Substitutions in an antibody Fv directed at acetyltransferase EpsM

The target was acetyltransferase EpsM from Bacteroidota, with the sequence: MILYGASGHCKSVIDIAESISEEITRIYDDNPKVEAVCHIPVQKFLTEPSNAYEPWIVSIGNNRNRRKIAEKLTQNFGLLIHRTASVSSWSTVGDGTVIMANVVINTCTSIGKHCIINSGAVIEHDCQIEDFAHISPNASLAGGVTVGEGTHIGIGACVLPEIKIGKWVTIGAGAVIIKDVADGAVVVGNPGRIIG

The starting Fv, numbered sequentially along each chain, was: VH: QVQLVQSGAEVKKPGSSVKVSCKASGYTFTRHDIHWVRQAPGQGLEWMGIIEIHDDFIYYNQRFKGRVTITADESTSTAYMELSSLRSEDTAVYYCARMVPGKGSFDYWGQGTLVTVSS VL: DIVMTQTPLSLSVTPGQPASISCRSSQSLRMSDGDYALHWYLQKPGQSPQLLIYKGSNRASGVPDRFSGSGSGTDFTLKISRVEAEDVGVYYCMQVLYLPHTFGQGTKLEIK

Structure prediction before any mutation:
């Protein structure tokens, strides 16, 4: 498997791969600051490799930057699910997505492409998580929640049942979301309040 | 005309090393990956490794436990495969093959190099 | 490593009759574009291998239309609609989705 992005998030992605004995064969970066990450060589990205079959993960934490890179690549994208994650066989997970340690994804939930489902997150039944979303560590989504494209759910945030969160929303750490959230909003606090 | 021409057959003793050459002609050497594949007598094909010449990416099949080394010399358009700590079970025909960009298939193969390992 | 399993390992065919060779992978070979990272090669006696089918179903240049590839997921088939004497040799499937790339064991085709 090939990674694009040699930042700190890259280390977490490598840890998922190791948990399932998936080999990371190389890492690309636009501006490499190191020769290797976890003993895996880092190469400067100039052009796409001629062999396009080996699957890629875009290992970039920022949702907009991850989308930008994913859209410019014409590559085969893979999927990484940590060994300790509990993912229902009735759920679906899109290509390019990474699911960290101790994540729980319950029945009939749909996870989009190139998402980050971070350590210890709990996603209950019948949720819809759109492409490029980031569900941060220990965030909890109750049943029937929708999370729009590119949205970031902050560390330890909680979302009540049936809530619809729009696209490119930022939910602050520890926020308690009790109402639907419009696209582009920034929401913090308990109960959640829009601040921008 | 595309050609991959390999070095001649070799007889080796156990514990020694062999280095097989693969000289490419008729195309831009750096635009195609070179793979190495071996075939023991009466047996199937076994993939050994790859070199992506334009970006110096090299990957070895772990079955060889660090005994294989793949290199390329752009000035002579030649790829090399070296297998060390030879065993009798390494007796095989060794092939180089170039990969078609975008298709991931081998369109041209070398003629093969027989390596015989005997005491 | 992805294990590729071919069946049968050998077959004898009367000229003009059909032949079918199966290849099964231990993991799905489906790519995100809907194609499969699986190729078929023929090694004629005394020769280097040659490409027959790429990406599961596409005939390589110069390959007769009596050869066809099909399949999905983990199960793939090479068919020869009418076997000819020149088709004698060993047929290999190969996965190219993951490193290391791996071949099936080979299927030897002989003429009765």
């Amino acid at each position: 498997m090939i990674l694009y992005g040699a930042s700190g998030h890259c280390k977490s992605v490598i840890d998922i791969a190791e948990s399932i004995s998936e080999e990371i064969t190389r890492i690309y970066d636009d501006n490499p600051k190191v020769e290797a990450v976890c003993h895996i060589p880092v190469q400067k990205f100039l052009t796409e490799p001629s062999n396009a079959y080996e699957p890629w993960i875009v290992s970039i934490g920022n949702n907009r930057n991850r989308r930008k890179i994913a859209e410019k690549l014409t590559q085969n994208f893979g999927l990484l699910i940590h060994r300790t994650a509990s993912v229902s066989s009735w759920s679906t997970v899109g290509d390019g997505t990474v699911i960290m340690a101790n994540v729980v994804i319950n029945t009939c939930t749909s996870i989009g492409k190139h998402c980050i489902i971070n350590s210890g997150a709990v996603i209950e039944h019948d949720c819809q998580i759109e492409d490029f979303a980031h569900i941060s560590p220990n965030a909890s989504l109750a049943g029937g929640v929708t999370v729009g494209e590119g949205t970031h759910i902050g560390i330890g945030a909680c979302v009540l049942p049936e809530i619809k969160i729009g696209k490119w929303v930022t939910i602050g750490a520890g926020a308690v979301i009790i109402k639907d959230v419009a696209d582009g909003a920034v929401v913090v606090g308990n109960p959640g309040r829009i601040i921008g | 005309q595309v050609q991959l021409v390999q070095s001649g057959a070799e007889v080796k003793k156990p514990g020694s090393s062999v280095k097989v050459s693969c000289k490419a002609s008729g195309y831009t050497f750096t635009r195609h990956d070179i793979h190495w594949v071996r075939q023991a007598p009466g047996q199937g094909l076994e993939w050994m490794g790859i070199i992506e010449i334009h970006d110096d990416f090299i990957y070895y099949n772990q079955r060889f436990k660090g005994r294989v080394t793949i290199t390329a010399d752009e000035s002579t358009s030649t790829a090399y495969m070296e297998l060390s700590s030879l065993r009798s079970e390494d007796t095989a025909v060794y092939y180089c093959a170039r990969m078609v960009p975008g298709k991931g298939s081998f369109d041209y193969w070398g003629q093969g190099t027989l390596v015989t390992v005997s005491s | 490593d992805i294990v590729m399993t071919q069946t049968p390992l050998s077959l004898s065919v009367t000229p003009g009759q059909p032949a079918s060779i199966s290849c099964r992978s231990s993991q799905s070979l489906r790519m995100s574009d809907g194609d499969y990272a699986l190729h078929w090669y023929l090694q004629k006696p005394g020769q280097s291998p040659q490409l027959l089918i790429y990406k599961g179903s596409n005939r390589a240049s110069g390959v007769p239309d009596r050869f066809s590839g099909s399949g999905s997921g983990t199960d793939f088939t090479l068919k020869i609609s009418r076997v000819e004497a020149e088709d004698v040799g060993v047929y290999y499937c190969m996965q190219v989705l993951y490193l290391p790339h791996t071949f099936g064991q080979g299927t030897k085709l002989e003429i009765k």

Nothing was measured experimentally; all structures and outcomes were computational predictions.

The first design combined VH F57→D/K103→F. VH F57 had rested against target R26, and the VH K103 backbone had hydrogen-bonded to target Y53. The variant was predicted to bind far worse than the start. It could not be placed reliably on the target, so the likely cost of losing the ring at VH 57 remained an inference.

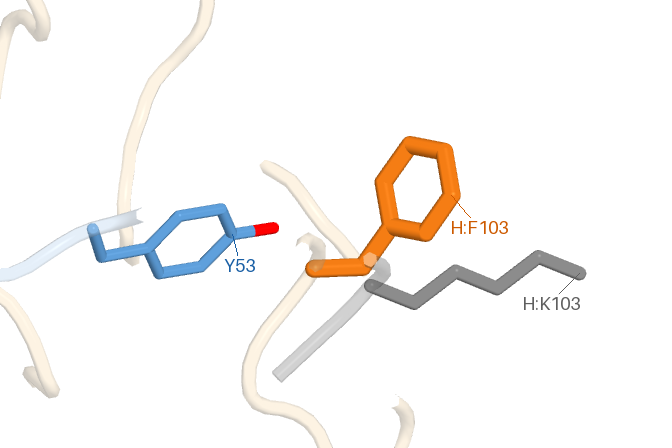
VH K103→F is overlaid on the earlier pose near target Y53, with the old side chain gray, the new one orange and the target blue. Here and below, any dashes link polar atoms that lie close in one sampled model; the description keeps to bonds found in a majority of the models.

In VH P101→L/G104→L, the proline had packed against target S50 and the glycine had grazed target Y53. The substitutions were predicted to compromise affinity severely. No dependable pose emerged; this stretch of CDR-H3 may have lacked room for the leucines or needed its original backbone shape.

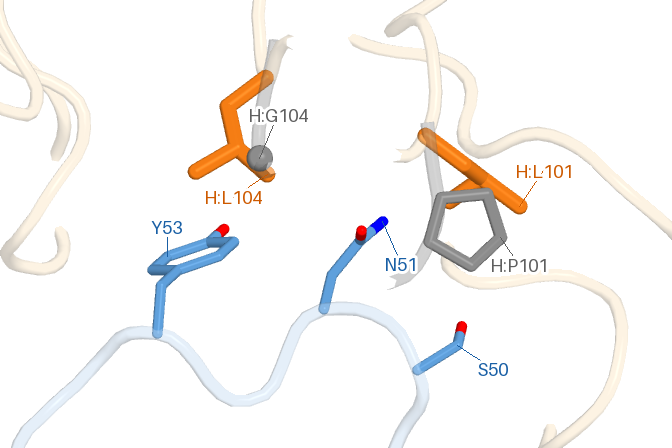
VH P101→L/G104→L is shown with target S50, N51 and Y53.

VH K103→P/VL L99→V replaced the lysine whose backbone bonded to target Y53 and a leucine lying against target T25 and E54. Checked in silico, the pair looked like a major downgrade from the start. The binding mode was uncertain. Proline lacks an amide hydrogen and restricts the backbone, while valine shortens the side chain's reach, and either could have mattered.

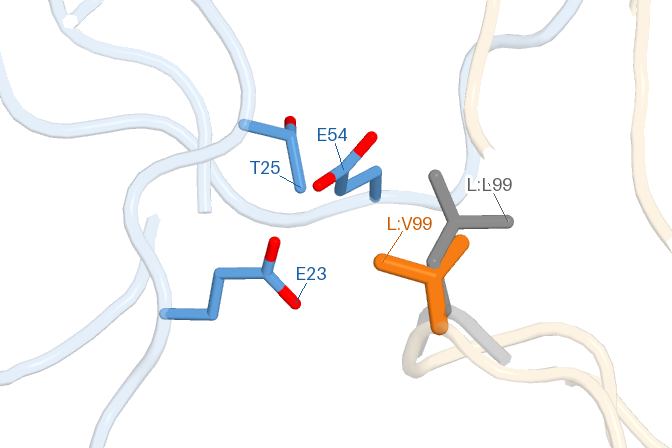
VL L99→V is overlaid on the earlier pose beside target E23, T25 and E54.

VH E52→N/VL S32→F altered a glutamate salt-bridged to target R26 and a serine hydrogen-bonded to target N76. With both introduced, the predicted verdict for binding was severe impairment. The new contacts could not be established, although removing the charge and the hydroxyl plausibly cost polar interactions on both chains.

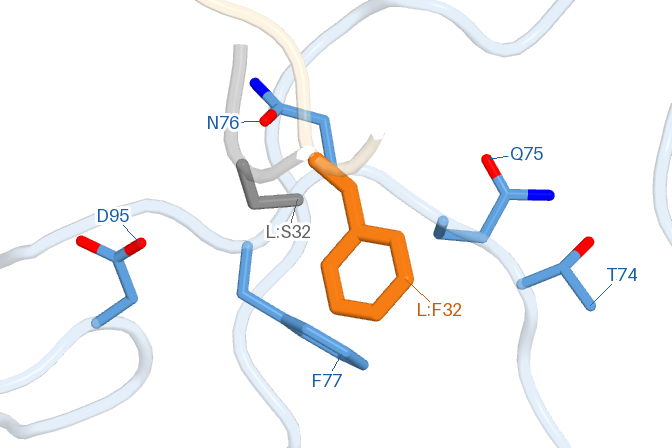
VL S32→F is shown with target T74, Q75, N76, F77 and D95.

VL L99→Y changed only the leucine that met target T25 and E54. This variant was predicted to bind better than the start and became the best design so far. The tyrosine packed against target E54; elsewhere, VL S32 gained contact with target F77 and VH D55 lost a backbone hydrogen bond to target Q43. The broad ring may have covered the glutamate's aliphatic stem better than leucine had.

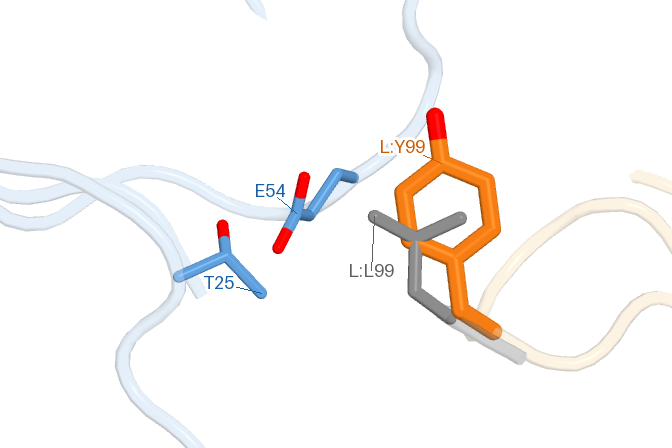
VL L99→Y is shown with target T25 and E54.

On that background came VH R31→S/VL Y98→K. The arginine had only brushed target S50, whereas the tyrosine had leaned on target P55. The substitutions boosted predicted affinity, and both were carried forward. VH S31 made no lasting contact, but VL K98 formed a salt bridge with target E22. VH D55 exchanged its salt bridge to target R26 for packing on target P49, and VH M99 left target N51. The new charge pair was the likelier source of the gain, though neither substitution was tested alone.

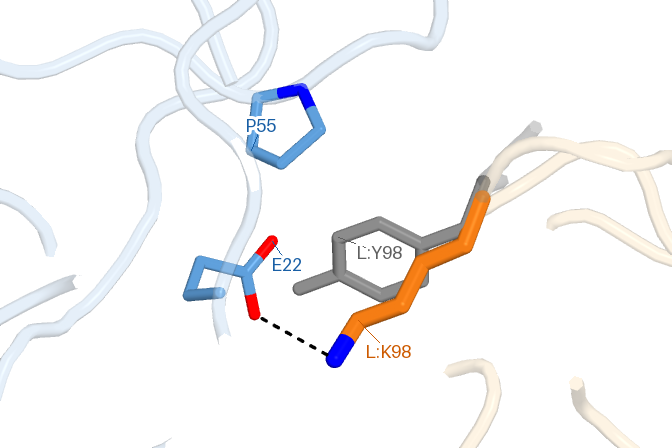
VL Y98→K is shown with target E22 and P55.

VH P101→S/VL K98→R replaced the proline, by then scarcely touching target S50, and the lysine paired with target E22. In silico this looked like a large upgrade, and it became the best design so far. VH S101 hydrogen-bonded to the backbone of target S50, and its own backbone and that of VH V100 bonded to target Y53. VL R98 kept the salt bridge while also packing against target E22. VH D55 regained a hydrogen bond to target Y28, although VH E52 drew close to the like-charged target E54. Better hydrogen bonding by the loop and the broader arginine contact may both have contributed.

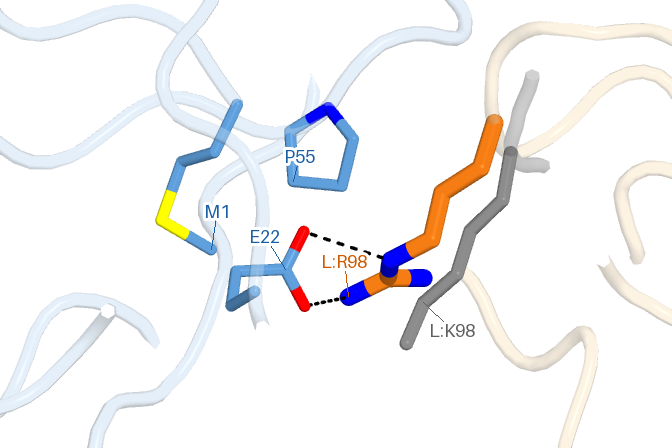
VL K98→R is shown with target M1, E22 and P55.

The next design carried VH K103→H/VL M31→Y. The lysine had been hydrogen-bonded to target T74, and the methionine had lain against target Y53 and N76. With these introduced, the computed verdict was much weaker binding. VH H103 found no stable partner, while VL Y31 retained the packing and bonded to the backbone of target Y53. That target tyrosine gained contacts with VH M99 and VL Y99 but lost its bond to VH V100, and CDR-H2 lost contacts with target T25 and Y28. The losses apparently outweighed the additions.

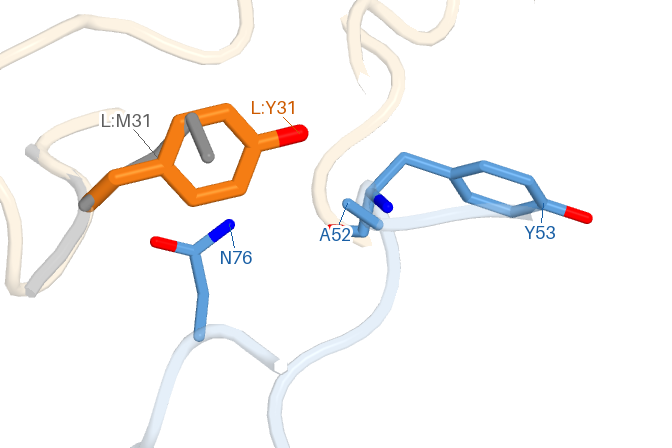
VL M31→Y is shown with target A52, Y53 and N76.

In VH H54→F/G102→N, the histidine had made no consistent contact, and the glycine backbone had hydrogen-bonded to target Y53. The variant was predicted to bind far worse than the best design so far. VH F54 merely grazed target T47, and VH N102 hardly reached target Y53. That tyrosine also lost its bond to VH V100 and its packing with VL H39, while picking up VH K103 and VL A37. A side chain at VH 102 may have disturbed the loop, though the phenylalanine could have shared the blame.

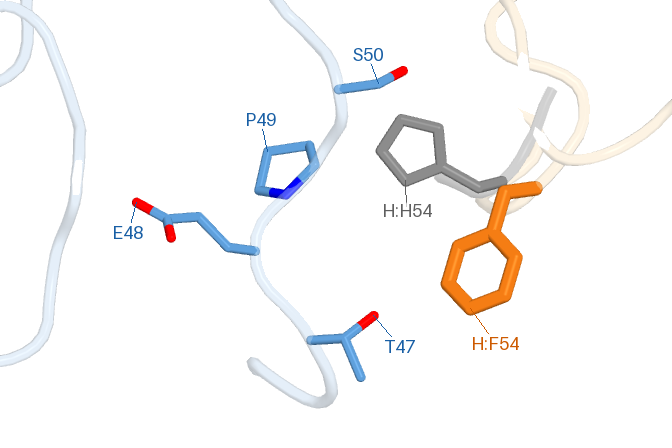
VH H54→F is shown with target T47, E48, P49 and S50.

VH F57→D/S101→I removed a ring packed against target T25 and R26 and a serine bonded to target S50 and Y53. The substitutions were expected to compromise affinity sharply, and modelling gave no trustworthy arrangement. Isoleucine cannot replace the serine's side-chain hydrogen bond, and aspartate offers little packing surface, even if its charge might seem suited to target R26.

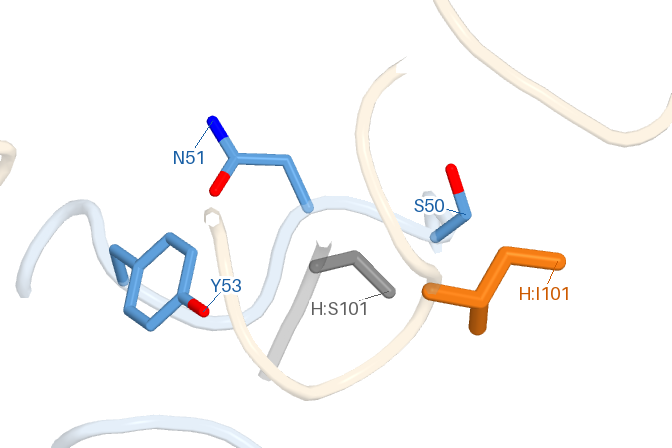
VH S101→I is overlaid on the earlier pose beside target S50, N51 and Y53.

VH G102→L/VL R98→K changed the glycine bonded to target Y53 and the arginine paired with target E22. Checked computationally, it looked like a steep downgrade. VH L102 only skimmed target A52 and Y53, and the bonds from VH V100 to target Y53 and from VH D55 to target Y28 disappeared. VL K98 kept the salt bridge without the packing. Since lysine had served in an earlier improved design, the leucine seemed the more probable cause, but the effects were not separated.

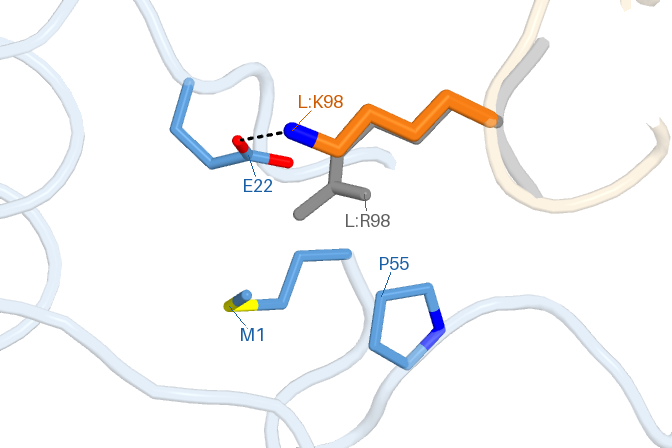
VL R98→K is shown with target M1, E22 and P55.

In VH H32→F/VL S32→F, the histidine had lightly touched target S50. The serine had hydrogen-bonded to target N76 and the backbone of target F77, and had packed against target F77 and D95. With both phenylalanines introduced, binding was predicted to be heavily impaired. VH F32 remained marginal, while VL F32 kept a backbone bond to target N76 and packed against target N76 and D95. Loss of the serine's side-chain hydrogen bonds offered the simplest explanation, consistent with the earlier design containing VL F32.

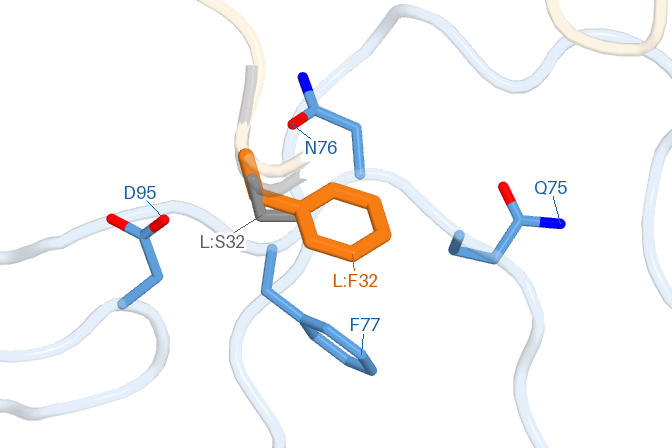
VL S32→F is shown with target Q75, N76, F77 and D95.

VH H54→G/G102→N again replaced the histidine that lacked a steady partner and the glycine bonded to target Y53. The variant was predicted to bind worse than the best design so far. VH G54 made no regular contact, VH N102 only brushed target Y53, and VH V100 lost its bond to that residue. VH D55 shifted from target Y28 to target P49 and S50. Every replacement of VH G102 had thus cost the same backbone bonds, which suggested a need for glycine, although none was made alone.

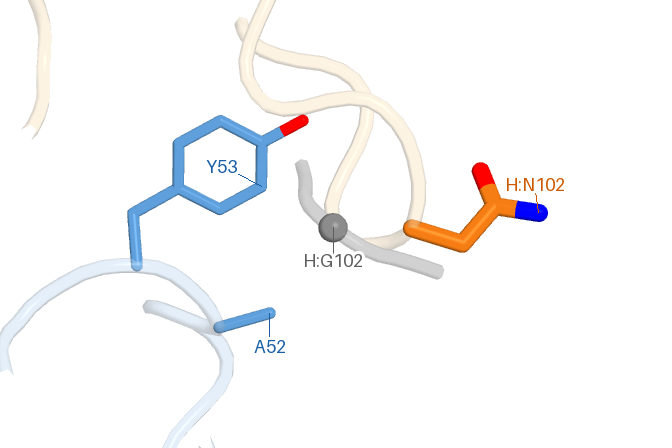
VH G102→N is shown with target A52 and Y53.

VL V96→F enlarged a valine that sat against target Y53. The substitution compromised predicted affinity and was not kept. The phenylalanine still packed on that tyrosine, and VH D33 gained contacts with target N51, but VH F57 lost target T25 and VH D55 lost its bond to target Y28. The added bulk probably shifted the fit across the interface.

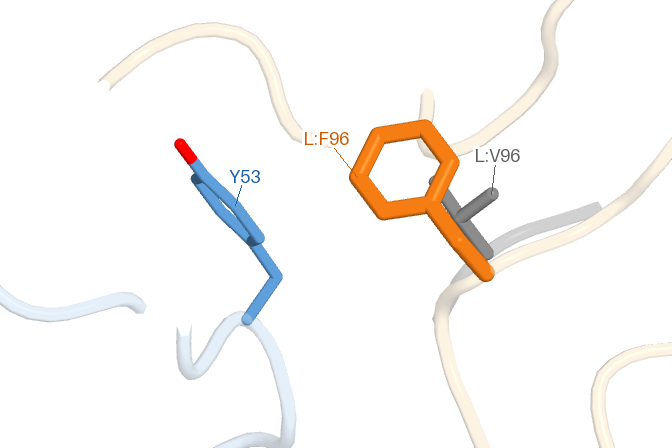
VL V96→F is shown with target Y53.

The best design overall carried VH R31→S/P101→S and VL Y98→R/L99→Y. It had a confidently modelled interface and was predicted to bind far better than the start. Its sequence was: VH: QVQLVQSGAEVKKPGSSVKVSCKASGYTFTSHDIHWVRQAPGQGLEWMGIIEIHDDFIYYNQRFKGRVTITADESTSTAYMELSSLRSEDTAVYYCARMVSGKGSFDYWGQGTLVTVSS VL: DIVMTQTPLSLSVTPGQPASISCRSSQSLRMSDGDYALHWYLQKPGQSPQLLIYKGSNRASGVPDRFSGSGSGTDFTLKISRVEAEDVGVYYCMQVLRYPHTFGQGTKLEIK

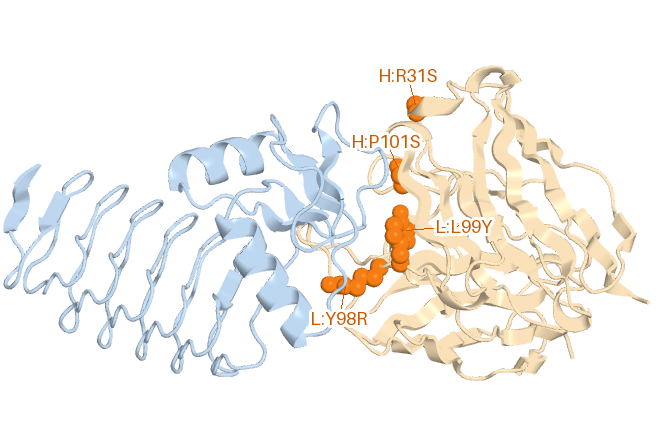
The whole final complex is shown with the target pale blue, the binder pale orange and the side chains that differ from the start as orange spheres.

Taken together, the predictions favored a binder that surrounded target Y53, with backbone hydrogen bonds from VH V100, S101 and G102 and packing from VL M31, H39, K55 and V96. Small residues appeared to suit this site: serine at VH 101, glycine at VH 102 and valine at VL 96. Around it, the favored design placed a positive charge, probably best as arginine, at VL 98 against target E22, a tyrosine at VL 99 against target E54, and a small hydroxyl side chain at VL 32 beside target N76 and F77. Acidic VH E52 and D55 paired with target R26, aromatic VH F57 and Y59 covered target E23, T25 and R26, and basic VH K103 and VL R30 reached target T74 and D95, respectively.

The predictions disfavored bulk at VL 32, VL 96, VH 101 and VH 102, as well as designs that gave up VH F57 or K103. Only the effects of VL L99→Y and V96→F were isolated, so the other preferences rested on paired substitutions and modelled contacts.